# Mutating a helical minibinder against a universal stress protein

The target, a universal stress protein from Alphaproteobacteria: MTDVVKKVYDTEDDNQRIFLVVVDNSEEMLVALRFACMRAKSLGGRVALFRDIEPSDYHHWAAVSDLMQQEAREAAEERLNELAQEVVELSGQIPALYIRAGPIEEELIALINEEPTISVLVLAASASKDGPGPLVSHLIGKGTNSCRIPITIVPGNLSASQIDALA

The starting binder, 66 residues long: QDKKFSDKDKRMRLRELKRQYRLQKKFFRKLIRNAKEKGGNTEEYKKEYEQFEKYFRKRYEEIASQ

The site on the target combines a helix carrying Arg73, Glu77, Asn81 and Val88, a strand running from Ala96 to Arg100, and loops around Ile94 and Glu115. The binder's first helix lays Leu23 and Phe27 across the helix and strand, while its second helix reaches the loops. Every structure and outcome here is a computed prediction, with nothing measured at the bench.

Each design is built on the baseline, the best sequence so far, and compared with it. Mutations always refer to the binder.

## F28Y

The predicted consequence of F28Y for complex formation is essentially no difference. Phe28, in the first helix, rests against target Ile94, and tyrosine does the same. The added hydroxyl appears to offer nothing, so the starting sequence remains the baseline.

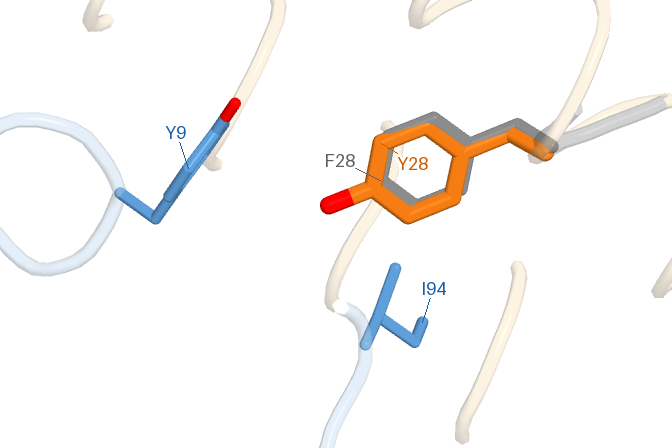
F28Y near target Tyr9 and Ile94, with the old side chain gray, the new one orange and target residues blue. Only one of the repeated predictions is pictured each time, with dashes for its possible hydrogen bonds; the text goes by what most predictions agree on, which may be fewer bonds.

## L31Y and Y45W

For binding, L31Y with Y45W is predicted to be detrimental. Leu31 touches target Val88 and Ile94, whereas Tyr31 keeps only Val88. On the second helix, Trp45 meets target Ile94 as Tyr45 did. Binder Glu16 also loses its salt bridge to target Arg73. The larger rings may fit this hydrophobic patch poorly, though neither can be blamed alone.

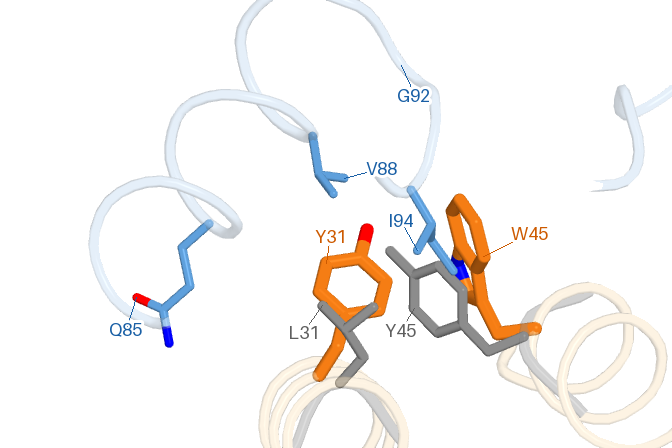
L31Y and Y45W beside target Gln85, Val88, Gly92 and Ile94.

## F27Y and E48Y

The sequence containing F27Y and E48Y is expected to bind far more loosely. In the baseline, Phe27 sits among target Ala84, Gln85, Val88, Ile94 and Leu97, and Glu48 pairs with target Arg46. The mutant cannot be placed reliably. A hydroxyl in a largely nonpolar pocket and the removal of a paired charge are both possible causes.

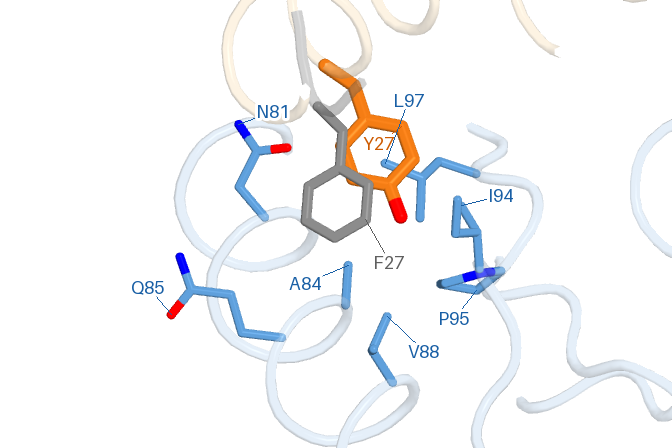
F27Y among target Ala84, Val88, Ile94 and Leu97.

## F27W

Set against the baseline, the F27W variant is far inferior in predicted binding. Again no trustworthy binding mode emerges, and this time position 27 alone is responsible. Tryptophan is still aromatic and largely hydrophobic, so the pocket between the target's helix and strand probably selects for size and shape.

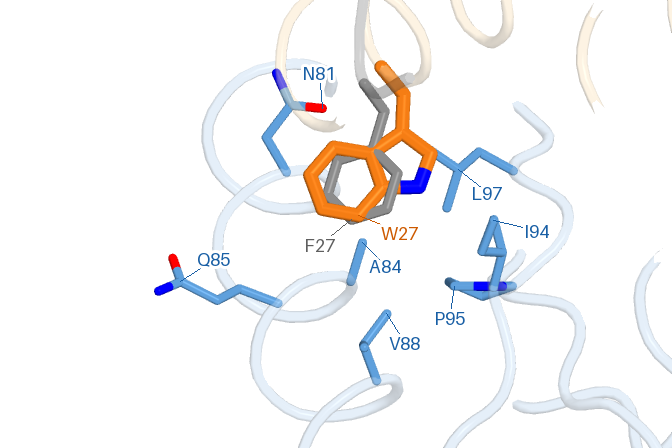
F27W among target Ala84, Gln85, Val88, Ile94 and Leu97.

## Q24N

The modelled interface after Q24N is more stable. Gln24 hydrogen-bonds to target Tyr9 and the backbone of Pro95 and Leu97; Asn24 keeps just the backbone bond and packing at Leu97. Binder Leu23 gains contact with target Tyr98, and binder Glu16 switches its salt bridge from target Arg73 to Arg100. The shorter amide may let the first helix settle better along the strand. Q24N joins the baseline.

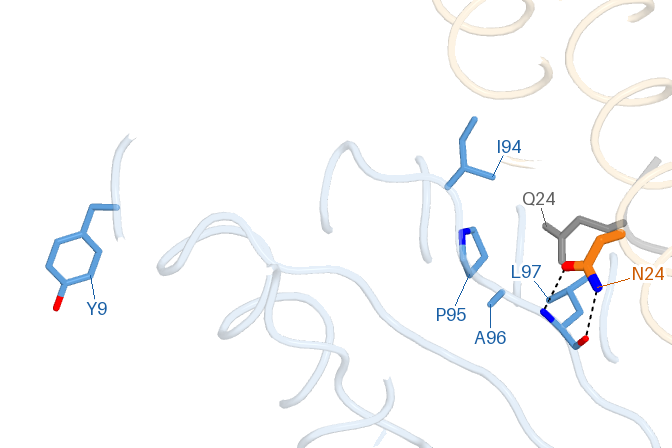
Q24N beside target Tyr9, Pro95, Ala96 and Leu97.

## K26R and E48Q

K26R together with E48Q is computed to be favorable. Arg26 preserves the salt bridge that lysine made to target Glu77. Gln48 gives up the bridge to target Arg46, but stays against target Ile94 and now hydrogen-bonds to its backbone. Binder Phe27 loses touch with target Pro95. The new backbone bond is an attractive explanation, although arginine could contribute too. Both mutations are carried forward.

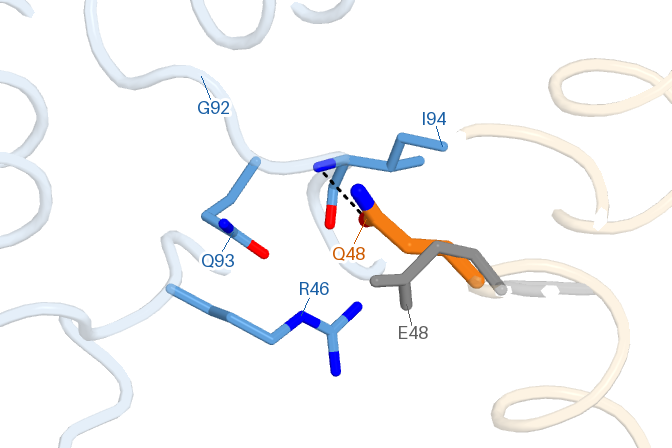
E48Q with target Arg46, Gly92, Gln93 and Ile94.

## R59Q

For complex formation, R59Q brings a predicted loss. Arg59 reaches from the second helix to hydrogen-bond with the backbone of target Glu114, while Gln59 finds no lasting partner here. Arginine's length and positive charge probably suit this acidic stretch, and it stays.

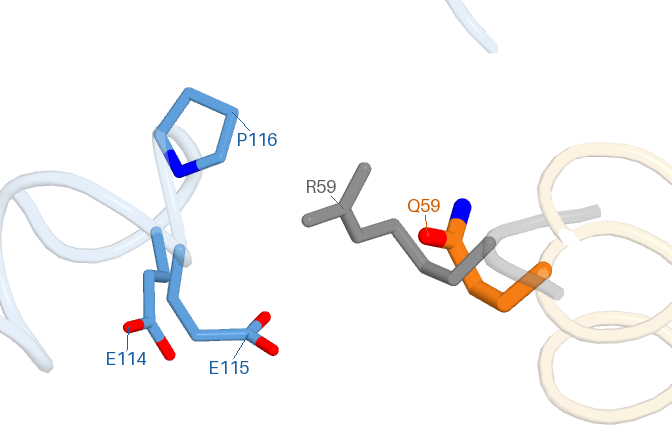
R59Q near target Glu114, Glu115 and Pro116.

## Q48H and Y55W

Combining Q48H and Y55W is strongly detrimental to predicted binding. His48 still contacts target Ile94 but lacks the backbone hydrogen bond, and Trp55 only grazes target Glu115, to which Tyr55 was hydrogen-bonded. The binder shifts: its Glu16 leaves target Arg100, and its Phe27 trades target Asn81 for Pro95. Those polar bonds may help hold the second helix in register.

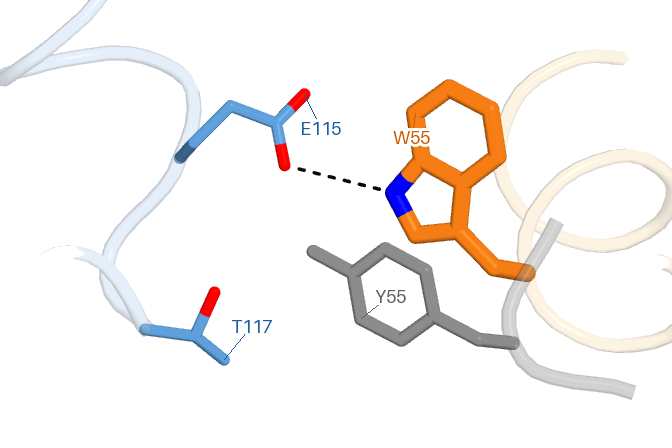
Y55W beside target Glu115 and Thr117.

## D7E, E16H and R59Q

The sequence containing D7E, E16H and R59Q is predicted to bind about as tightly as the baseline. Position 7 makes no persistent contact with either side chain. His16 lies against target Arg100 without the former salt bridge. Gln59 loses the backbone bond to target Glu114 but this time bonds to Glu115, and binder Arg13 gains a salt bridge to target Glu114. These gains may offset the cost of R59Q seen alone. None of the mutations is kept.

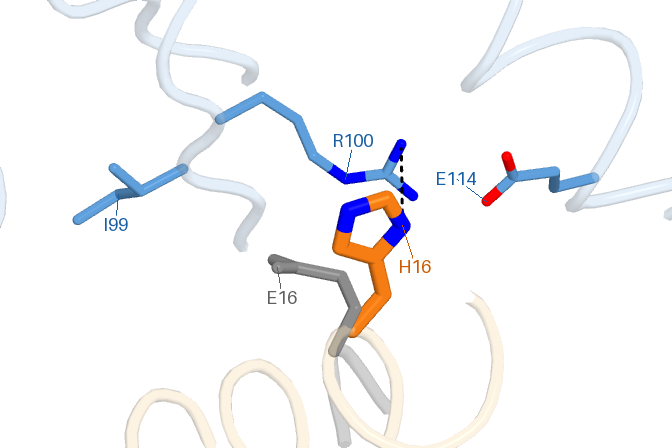
E16H near target Ile99, Arg100 and Glu114.

## E16R

Compared with the baseline, the E16R variant is practically indistinguishable in computed binding. Arg16 still lies against target Arg100, now with like charges close together, but it also forms a salt bridge to target Glu114. With partners of both signs within reach, one ion pair seems able to replace another. The baseline keeps Glu16.

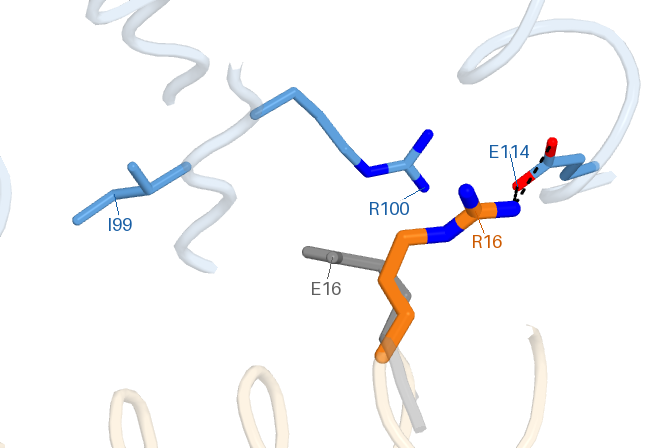
E16R near target Ile99, Arg100 and Glu114.

## R26H

After R26H, the interface is predicted to be less stable. The salt bridge from Arg26 to target Glu77 disappears, leaving histidine with a glancing contact to target Asn81. Histidine is shorter and mostly uncharged, which likely keeps it from doing what both lysine and arginine did.

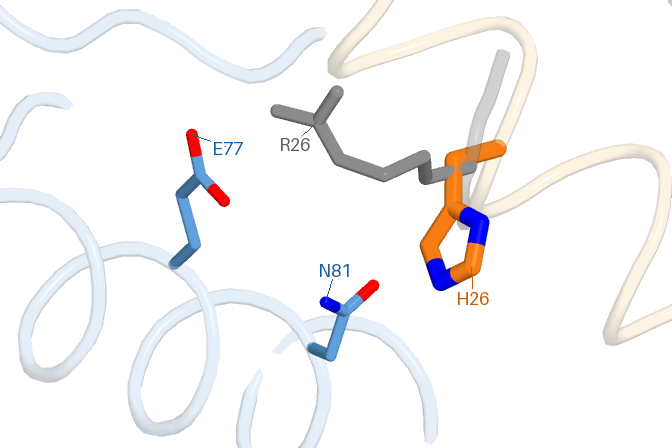
R26H with target Glu77 and Asn81.

## R19Y

R19Y comes out as unfavorable in the prediction. Arg19 sits close to target Arg73, and tyrosine removes that apparent repulsion while contacting target Arg73 and Ile99. However, binder Glu16, a helical turn away, loses both its packing and its salt bridge with target Arg100. The ring may gain its local fit at the neighbor's expense.

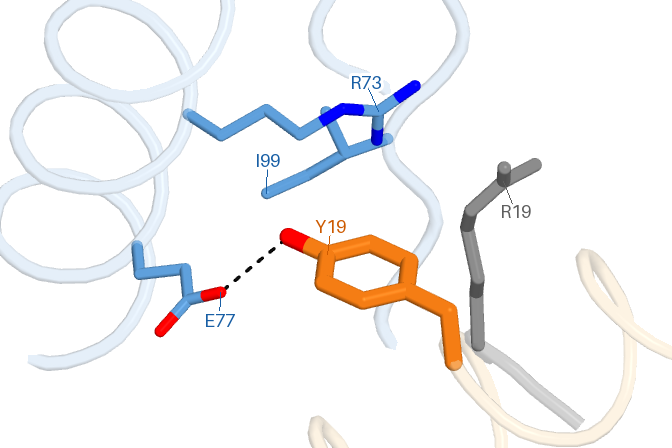
R19Y beside target Arg73, Glu77 and Ile99.

## K30E and Y45F

The expected consequence of K30E with Y45F is a loss in complex formation. Lys30 only brushes target Asn81, whereas Glu30 hydrogen-bonds to it. Phe45 retains the tyrosine's contacts with target Val88 and Ile94, and binder Phe27 exchanges target Asn81 for Pro95. These contacts do not readily explain the loss.

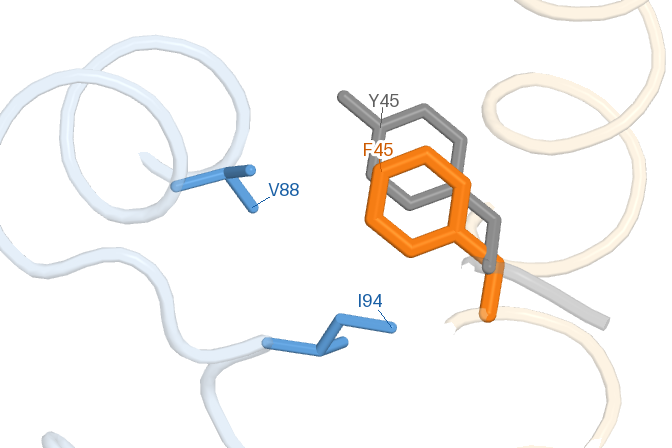
Y45F beside target Val88 and Ile94.

## L23A and R26M

For binding, L23A with R26M is predicted to be severely detrimental. Leu23 spans target Glu77, Leu97, Tyr98 and Ile99, while alanine scarcely reaches Glu77 and Leu97. Met26 cannot form the salt bridge to target Glu77, and the binder moves on the surface. Removing central packing and an adjacent ion pair together probably leaves the first helix poorly anchored.

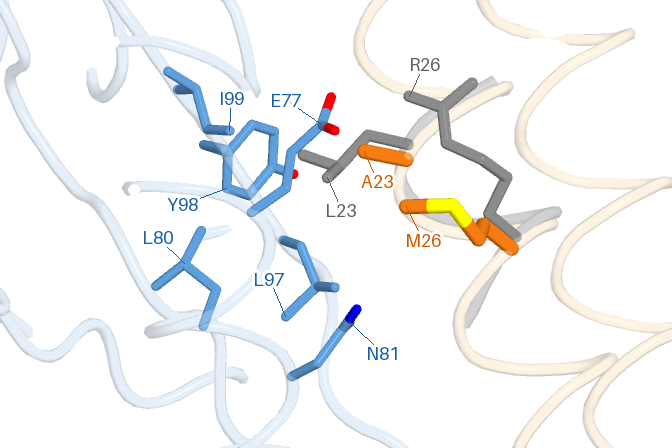
L23A and R26M with target Glu77, Leu97, Tyr98 and Ile99.

## N24S, K30R and Y45L

The sequence containing N24S, K30R and Y45L is expected to bind much more loosely. Its placement is too uncertain to read new contacts. Serine may be too short to reproduce Asn24's bond to the target Leu97 backbone, and leucine may cover target Val88 and Ile94 less well than Tyr45. Lys30 was only marginally in contact, but K30R cannot be cleared either.

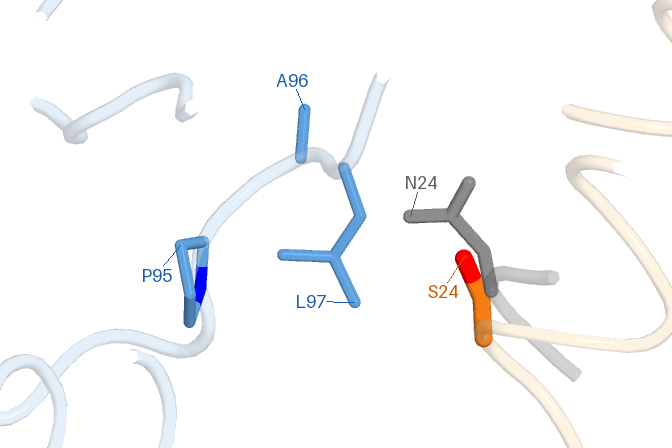
N24S near target Pro95, Ala96 and Leu97.

## L23Q

Against the baseline, the L23Q variant shows inferior predicted binding. Gln23 still reaches target Glu77, Leu97 and Ile99 but loses Tyr98, and a new contact between binder Gln48 and target Gln93 does not compensate. A polar amide is presumably a poorer match than leucine for these hydrophobic strand residues.

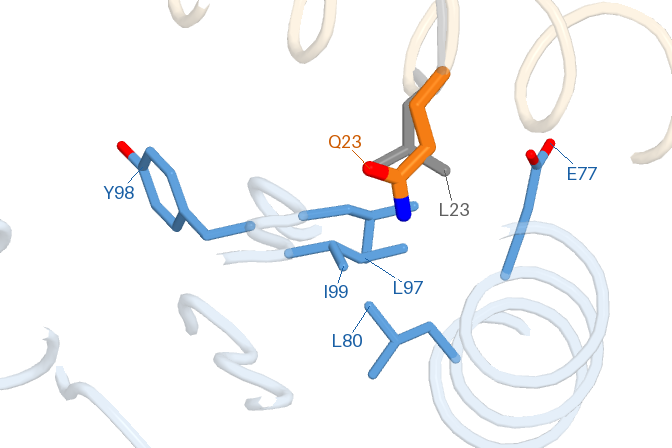
L23Q among target Glu77, Leu80, Leu97, Tyr98 and Ile99.

## Q20R, L23F and Y45L

The modelled interface after Q20R, L23F and Y45L is far less stable. Arg20 keeps the contact with target Tyr98 and adds a salt bridge to target Glu115, and binder Gln48 gains contacts with target Gly92 and Gln93. Against that, Phe23 swaps target Tyr98 for Leu80, Leu45 loses target Val88, and binder Glu16 parts from target Arg100. Altered packing seems to outweigh the additions, though the mutations cannot be separated.

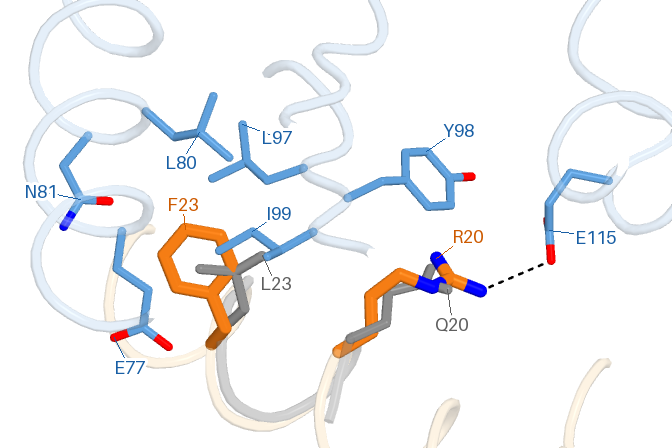
L23F and Q20R with target Leu80, Leu97, Tyr98 and Glu115.

## E16H, Q20S and F28N

Together, E16H, Q20S and F28N are computed to be favorable. His16 stays against target Arg100 and replaces the salt bridge with hydrogen bonds to target Arg100 and Glu114. The smaller Ser20 and Asn28 maintain contact with target Tyr98 and Ile94, respectively, and binder Gln48 picks up target Gln93. Trimming these side chains may let the helix seat better. E16H also appeared in a neutral design, so it cannot take the credit alone. This becomes the baseline.

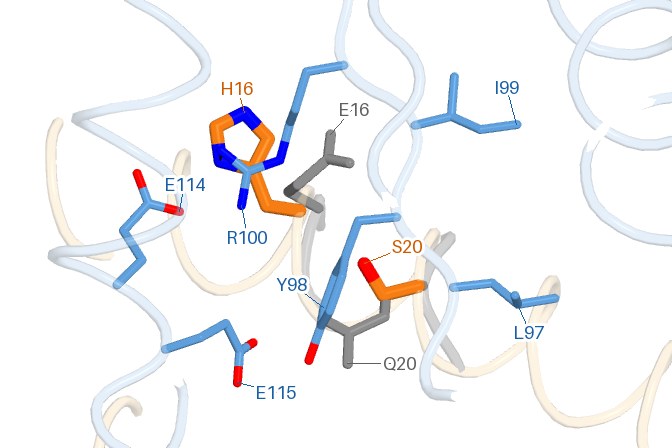
E16H and Q20S beside target Tyr98, Arg100, Glu114 and Glu115.

## L23F, F27M and K30E

L23F, F27M and K30E bring a predicted loss in complex formation. Phe23 again exchanges target Tyr98 for Leu80, and Glu30 again hydrogen-bonds to target Asn81. Met27 keeps target Asn81 and Leu97 but no longer reaches Ala84, Val88 or Ile94. An underfilled pocket is a likely contributor, although the other mutations have each appeared in poorer designs too.

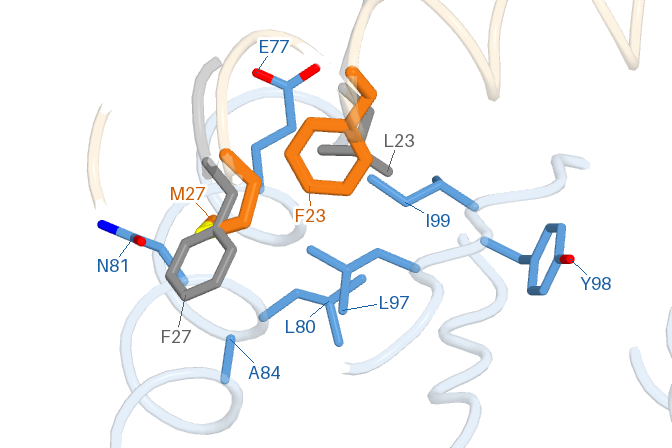
L23F and F27M with target Leu80, Asn81, Ala84, Leu97 and Tyr98.

## The resulting design

The best design carries E16H, Q20S, Q24N, K26R, F28N and E48Q. It is predicted to bind far better than the starting sequence, and its interface is modelled with confidence.

Its sequence: QDKKFSDKDKRMRLRHLKRSYRLNKRFNRKLIRNAKEKGGNTEEYKKQYEQFEKYFRKRYEEIASQ

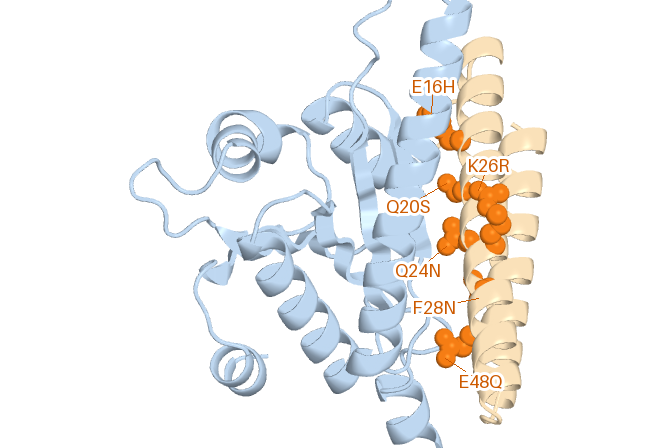
The whole final complex, with the target pale blue, the binder pale orange and the side chains that differ from the start as orange spheres.

## What this target wants from a binder

The predictions favor a closely fitted hydrophobic center, with binder Leu23 against target Leu97, Tyr98 and Ile99, and binder Phe27 in the pocket lined by target Ala84, Val88, Ile94 and Leu97. Glutamine at 23 and tryptophan at 27 each hurt on their own. Binder Leu31 and Tyr45 extend the packing around target Ile94 and seem best left alone, though they were changed only in combinations.

Around that center, the predictions favor amides that bond to the target's backbone: Asn24 to target Leu97, and Gln48 to target Gly92 and Ile94. The target's acidic edges suit long basic side chains and hydrogen-bond donors, with Arg26 at target Glu77, Arg59 at the backbone of target Glu114, and Tyr55 at target Glu115. Binder position 16 tolerates either charge while staying against target Arg100, and the best design has histidine there alongside small polar residues at 20 and 28.

The changes to avoid are extra bulk or polarity in the center, loss of hydrophobic coverage, and shortening the arginines at 26 and 59 without compensation. A new hydrogen bond or salt bridge is no guarantee of better predicted binding, particularly when packing elsewhere is disturbed.